A tyrosine on one of the target's helices lay at the heart of the site, with an aspartate beside it and a leucine and an arginine about one turn along. The target was a pentapeptide repeat-containing protein from Nostoc sp., and the binder was a helical minibinder of 63 residues. All structures and changes in binding described here were computed, not measured.

Target sequence: MYLTVKSADSIFVSQQKISKQVADIKHLYLLKKSDKAHWDYLVLRNLSFIPDLSGADLSNKDISFRNLSRANLSNTNLRGANLSGSDLSYTNLSGADLMGANLLAANLTGAILTGADLTPLEIVNGRIVSFSKTDLSHAKLVGATAEGIDFDRAILFQTIMPNGVTKRNYY

Starting binder: MTPAAMRVRQLASAYIYIVRNNGSPDDYRFMREGFNRFTPRQQRLFRRLARRFGREARARAAQ

Co-folded model of the target and the binder:
């Protein structure tokens, strides 16, 4: 039987399962290793290495100070994850669950956060610490859930806000 | 952490991988070119981070 016997429905379903449920298991394994040097080498040296962590469960994980630039983090469970100081520039975070995630001093330049959930899980004394010094320049937050977020603590330059309005068109 | 400091940290981390895994001449050329684009302050930061990451890598290997 020829490979093209696979119907469009079969191919479409397989693509949906891959994009929705399954990170690249090798990439996820490499991310979880205590030796961060291998991951950082791959991201820097191999431009074809685009980490696919889509749909992964990274809740409550410490992924601070990591180089995740360009990574596919769509539909990822990042609830309560520590992303502080991490490079998330140009990531796909669409549909990601970032409730209670720590984004202190993270770089989200150019990230796609469409439909992501940024709702803080813990607010102590009315303060939200997850967004302090977070760089959201050129990020796209259209349709993101951001109730309770204090965007005044973030860097907003050419940022498309949850309601679709671009923040600051001049420099 | 600024984007520039992130870049220095990322390069220092990758350098440790290259050293410990017998990196190619091409890997070392890449590192030298990246290092040479840094300002003197960034080069000092790179050296501090590379020493720290190298110590941490040796400590992990000894466990």
């Amino acid at each position: 039987m020829y490979l093209t016997v696979k119907s469009a429905d079969s191919i479409f379903v397989s693509q949906q399962k891959i994009s929705k449920q399954v990170a690249d298991i090798k990439h996820l394994y490499l991310l979880k290793k205590s030796d961060k040097a291998h991951w950082d080498y791959l991201v820097l040296r191999n431009l074809s290495f685009i980490p696919d962590l889509s749909g992964a469960d990274l809740s409550n994980k410490d992924i601070s100070f990591r180089n995740l630039s360009r990574a596919n983090l769509s539909n990822t469970n990042l609830r309560g994850a520590n992303l502080s100081g991490s490079d998330l520039s140009y990531t796909n975070l669409s549909g990601a669950d970032l409730m209670g995630a720590n984004l202190l001093a993270a770089n989200l330049t150019g990230a796609i956060l469409t439909g992501a959930d940024l709702t803080p899980l813990e607010i102590v004394n009315g303060r939200i610490v997850s967004f302090s010094k977070t760089d959201l320049s050129h990020a796209k937050l259209v349709g993101a859930t951001a109730e309770g977020i204090d965007f005044d603590r973030a860097i907003l330059f050419q940022t498309i806000m949850p309601n679709g309005v671009t923040k600051r068109n001049y420099y | 952490m600024t984007p520039a400091a992130m870049r220095v940290r990322q390069l220092a981390s990758a350098y440790i991988y290259i050293v410990r895994n017998n990196g190619s001449p091409d890997d070392y050329r890449f590192m030298r070119e990246g290092f040479n684009r840094f300002t003197p302050r960034q080069q000092r930061l790179f050296r501090r981070l590379a020493r720290r990451f190298g110590r941490e890598a040796r400590a992990r290997a000894a466990q």

With arginine in place of Ser13, the binder's predicted hold on the target loosened greatly. The serine, in the binder's first helix, had rested against target Asp40 and hydrogen-bonded to it, whereas the variant could not be placed with confidence. Although arginine can pair with aspartate, there was probably too little room here for its long side chain.

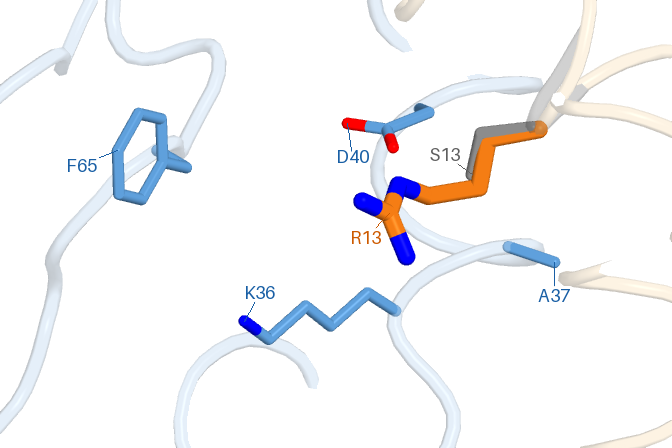
Arginine (orange) in place of binder Ser13 (gray), laid onto the earlier pose, with target Lys36, Ala37, Asp40 and Phe65 in blue. In every panel, a dashed line is a polar contact in that particular model; only those that persist from model to model count as bonds in the text.

The design with asparagine in place of Tyr17 was predicted to bind far less strongly than the running best, still the starting binder. This first-helix tyrosine had lain against target Ala37, His38 and Tyr41, and without it no reliable complex emerged. A small polar amide presumably could not cover the surface that the ring had.

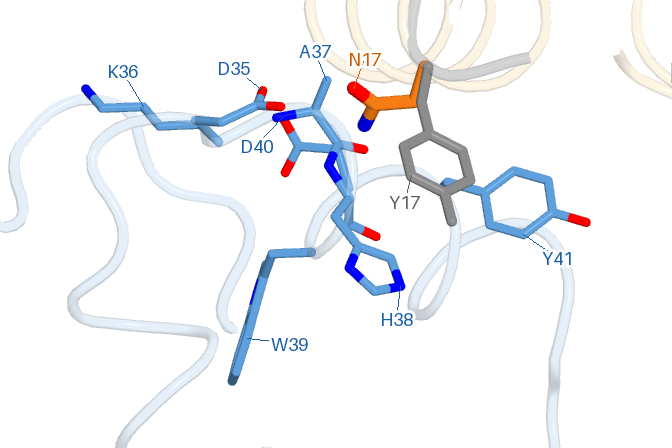
Asparagine in place of binder Tyr17, laid onto the earlier pose, with target residues Asp35 through Tyr41.

Introducing isoleucine in place of Met1 left predicted binding about the same, and the mutation was not kept. In the binder's N-terminal loop, methionine had leaned on target Phe65, while isoleucine only grazed Phe65 and Ala105. That side-chain contact appeared to count for little.

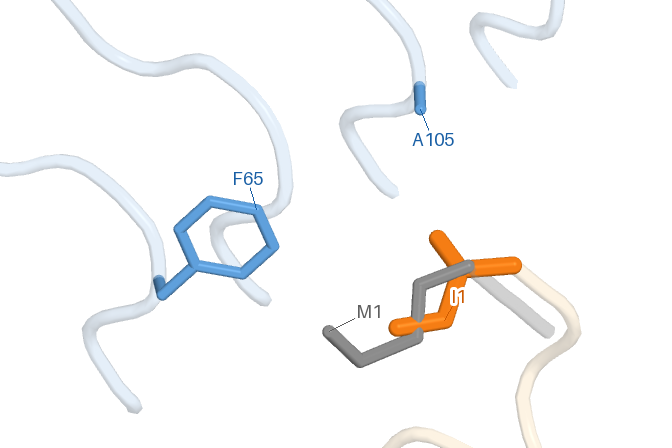
Isoleucine in place of binder Met1, with target Phe65 and Ala105.

According to the prediction, tyrosine in place of Ile18 made the binder much worse at holding the target. The isoleucine, in the first helix, had packed against target Tyr41, and the variant had no dependable binding pose. The space beside that ring may have suited a compact aliphatic group better than a larger aromatic one.

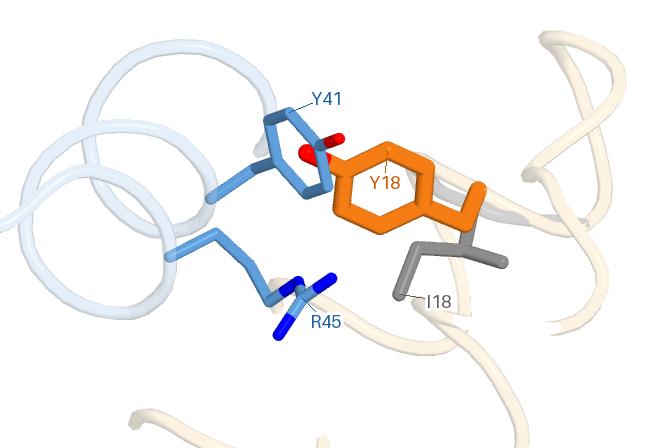
Tyrosine in place of binder Ile18, laid onto the earlier pose, with target Tyr41 and Arg45.

Checked in silico, leucine in place of Pro3 looked like an upgrade, and this design became the running best. Near the start of the first helix, proline had only brushed target Asn107, whereas leucine settled against it. Binder Met1 also gained a backbone-to-backbone hydrogen bond with target Ala105, binder Met6 a contact with target Ser86, and binder Arg7 a salt bridge with target Asp87. Leucine's longer reach and freer backbone may have seated this end of the binder more closely on the target's loops.

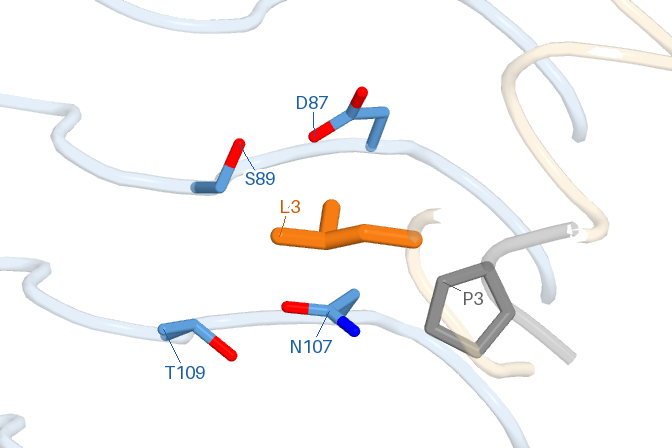
Leucine in place of binder Pro3, with target Asp87, Ser89, Asn107 and Thr109.

Provided glutamate stood in place of Arg60, the binder's modelled hold tightened, and this mutation was carried forward with Leu3. Neither side chain made a lasting contact with the target from this position in the third helix, so the contacts did not explain the gain.

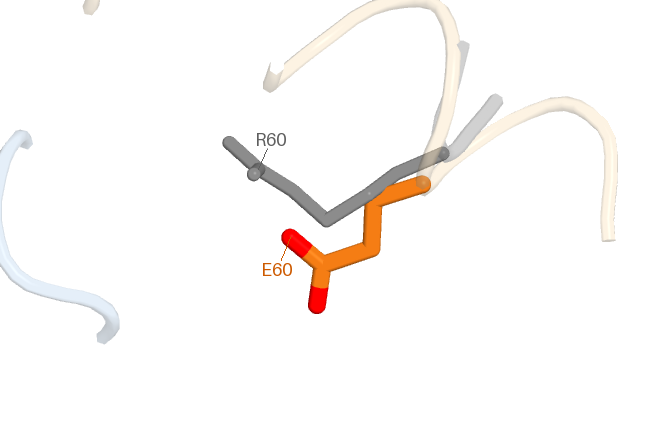
Glutamate in place of binder Arg60, with no target residue near enough to be drawn.

When binding was computed for tryptophan in place of Asp26, the variant fell far short of the running best. The second-helix aspartate had formed a salt bridge with target Arg45, which tryptophan merely lay against. Binder Phe30 also lost contact with that arginine, and binder Glu60 came near the like-charged target Asp35. Packing was apparently a poor substitute for the charge pair.

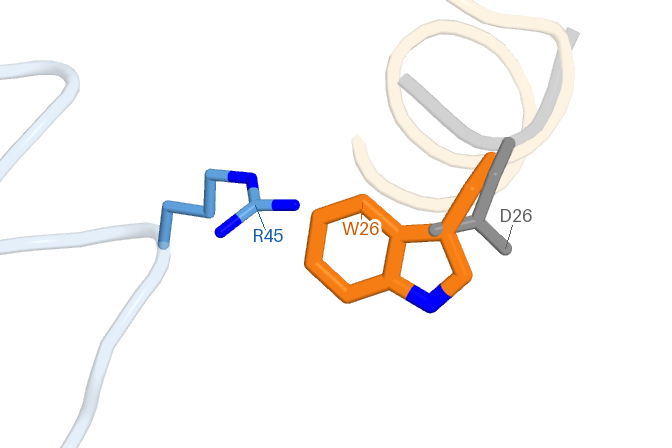
Tryptophan in place of binder Asp26, with target Arg45.

Introducing tyrosine in place of Phe30 lowered predicted binding. Either ring, in the second helix, packed against target Leu44 and Arg45, and tyrosine added a hydrogen bond to the backbone of Leu44. The contacts alone did not account for the loss, though the new bond may not have repaid the cost of taking a hydroxyl out of water.

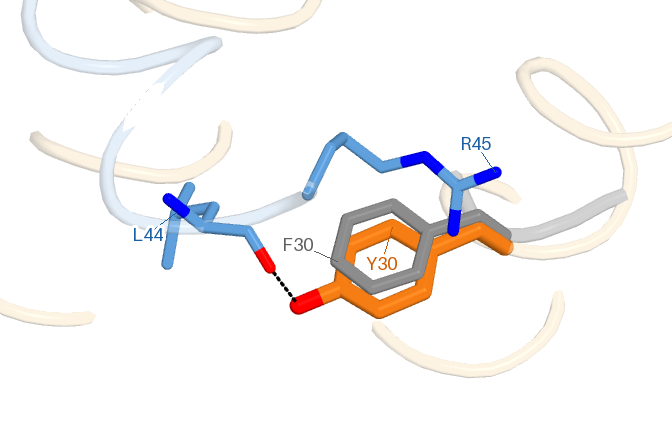
Tyrosine in place of binder Phe30, with target Leu44 and Arg45.

The prediction was that tyrosine in place of Leu11 made the binder worse at holding the target. The first-helix leucine had scarcely reached target Leu44, and tyrosine met it fully. However, binder Met1 lost its backbone hydrogen bonds to target Ala105 and Asn107, and binder Ser13 lost its bond to the backbone of target Lys36. The added bulk may have nudged the helix out of position.

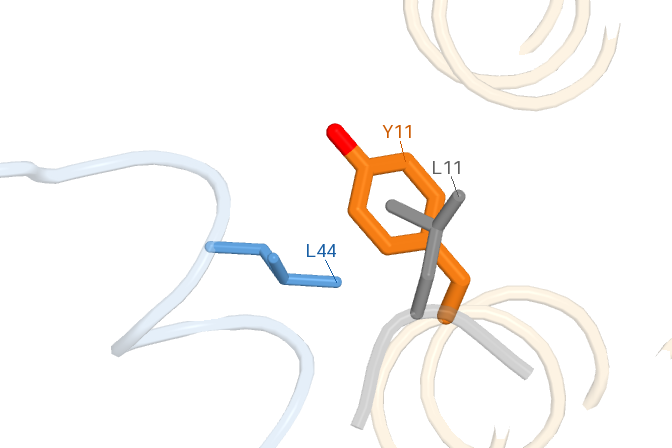
Tyrosine in place of binder Leu11, with target Leu44.

In silico, glutamate in place of Ser13 looked like a severe downgrade. In the running best, the serine hydrogen-bonded to target Asp40 and the backbone of target Lys36, while the variant's placement was uncertain. Repulsion from Asp40 could have contributed, but since arginine had also fared badly, size was the likelier common cause.

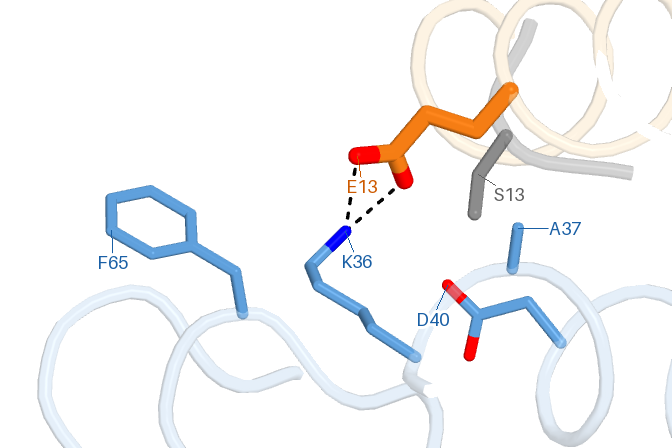
Glutamate in place of binder Ser13, with target Lys36, Ala37, Asp40 and Phe65.

With serine in place of Gln10, the binder's predicted hold tightened, and the mutation joined Leu3 and Glu60 in the running best. From the first helix, glutamine had lain against target Asn67 and hydrogen-bonded to target Asp87, whereas serine hydrogen-bonded to target Asp40 and Asn67. Binder Arg9 gained a hydrogen bond to the backbone of target Gly85. In exchange, binder Met1 gave up its contacts with target Phe65 and Ala105, and binder Ser13 its hydrogen bond to Asp40. The shorter side chain perhaps let the middle of the helix sit more snugly.

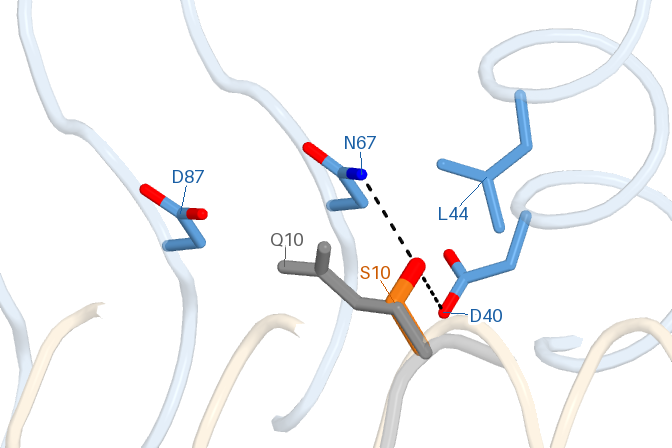
Serine in place of binder Gln10, with target Asp40, Leu44, Asn67 and Asp87.

The variant with methionine in place of Leu11 was computed to bind less strongly than the running best. Like tyrosine before it, methionine turned a glancing contact with target Leu44 into a full one, this time with no accompanying loss of contacts to explain the result. More packing at this position seemed to bring no benefit.

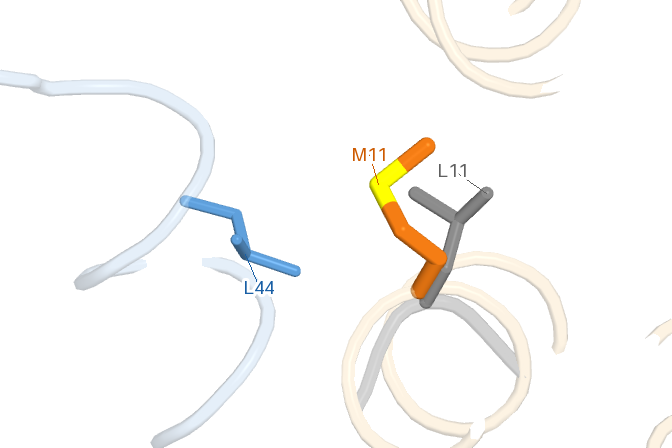
Methionine in place of binder Leu11, with target Leu44.

Introducing tyrosine in place of Phe30, now alongside Ser10, lowered predicted binding sharply. The ring again lay on target Leu44 and Arg45 and added a hydrogen bond to the Leu44 backbone. Binder Ser10 lost its hydrogen bond to target Asp40 as binder Ser13 regained its own, and binder Leu3 came away from target Ser89. Accommodating the hydroxyl in the second helix may thus have disturbed the seating of the first.

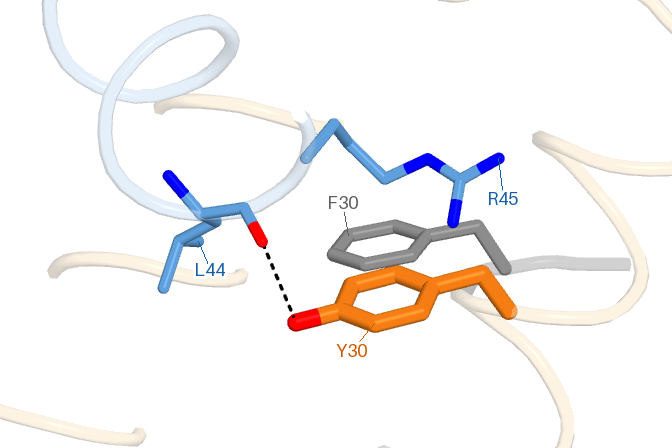
Tyrosine in place of Phe30 in the binder carrying Ser10, with target Leu44 and Arg45.

According to the prediction, glutamate in place of Arg9 left the binder worse at holding the target. The first-helix arginine had rested on target Phe65 and hydrogen-bonded to the backbone of target Gly85. Glutamate lay against target Lys36 instead, as did binder Ser13, which also recovered its hydrogen bond to target Asp40. These gains probably could not offset a side chain that was shorter and unable to donate a hydrogen bond to a backbone carbonyl.

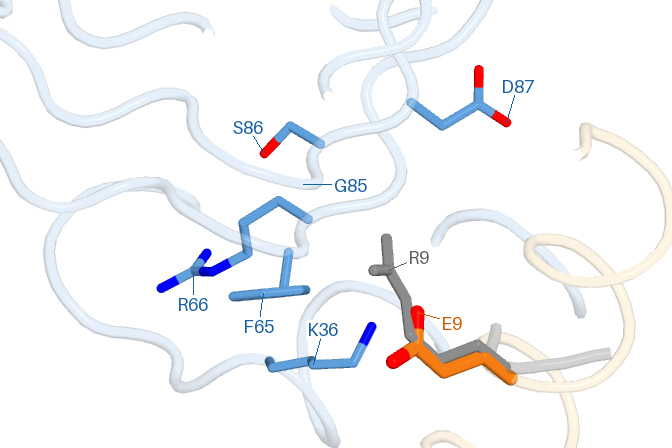
Glutamate in place of binder Arg9, with target Lys36, Phe65, Gly85 and neighbouring residues.

Checked by computation, glutamate in place of Ser10 looked like a large downgrade. Glutamate touched and hydrogen-bonded to target Asn67 but lacked serine's bond to target Asp40. Binder Leu3 lost target Ser89 and binder Arg9 its bond to target Gly85, although binder Met1 returned to target Phe65 and binder Ser13 bonded to Asp40 again. A longer, negatively charged side chain was probably ill suited to a spot near the target's acidic Asp40 and Asp87.

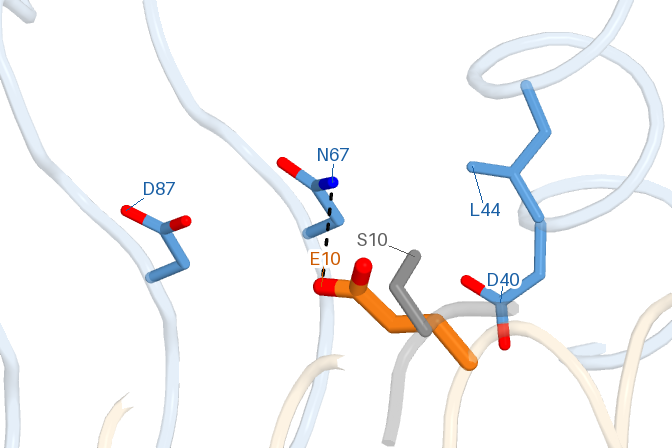
Glutamate in place of binder Ser10, with target Asp40, Leu44, Asn67 and Asp87.

Once leucine stood in place of Arg20, the binder's modelled hold loosened greatly. The arginine, late in the first helix, had formed a salt bridge with target Asp35, whereas leucine found no consistent partner. The binder shifted on the target, and its Ser10 lost the hydrogen bond to target Asp40, suggesting that the charge pair had helped to anchor the whole helix.

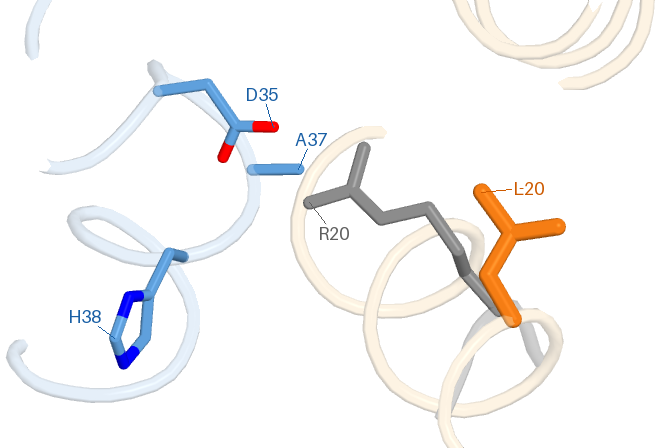
Leucine in place of binder Arg20, with target Asp35, Ala37 and His38.

The best design overall carried leucine in place of Pro3, serine in place of Gln10 and glutamate in place of Arg60. It was predicted to bind far better than the starting binder, and its interface was modelled with confidence.

Final binder: MTLAAMRVRSLASAYIYIVRNNGSPDDYRFMREGFNRFTPRQQRLFRRLARRFGREARAEAAQ

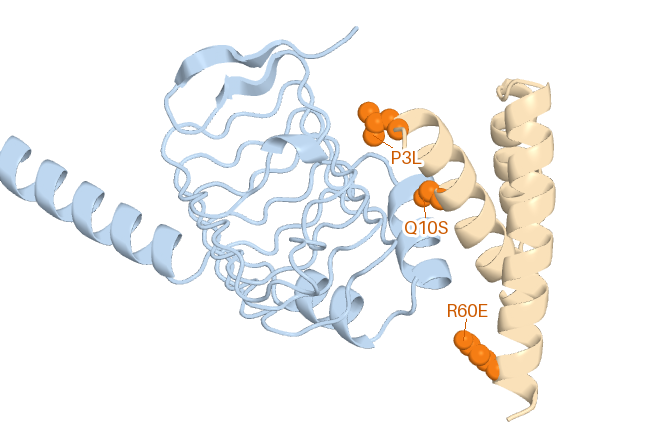
The final complex, with the target in pale blue, the binder in pale orange and the side chains that differ from the start as orange spheres.

The predictions favored a binder that surrounded target Tyr41 with Ala14, Tyr17, Ile18 and Asp27, with an aromatic ring at position 17 and a compact aliphatic side chain at 18; positions 14 and 27 were not varied. On either side they favored complementary charges, namely arginine at binder position 20 for target Asp35 and aspartate at 26 for target Arg45. Facing target Asp40, small, neutral serines did best at binder positions 10 and 13. Along the target's loops, leucine was preferred at binder position 3 and arginine at 9, while position 1 tolerated isoleucine. Glutamate at 60 helped for no evident structural reason.

The predictions disfavored long, charged side chains at binder position 13, glutamate at 9 or 10, and hydrophobic replacements for the salt bridges at 20 and 26. They also went against tyrosine at 18 and against the added contacts with target Leu44, where leucine at binder position 11 and phenylalanine at 30 outperformed replacements that packed more fully or offered another hydrogen bond.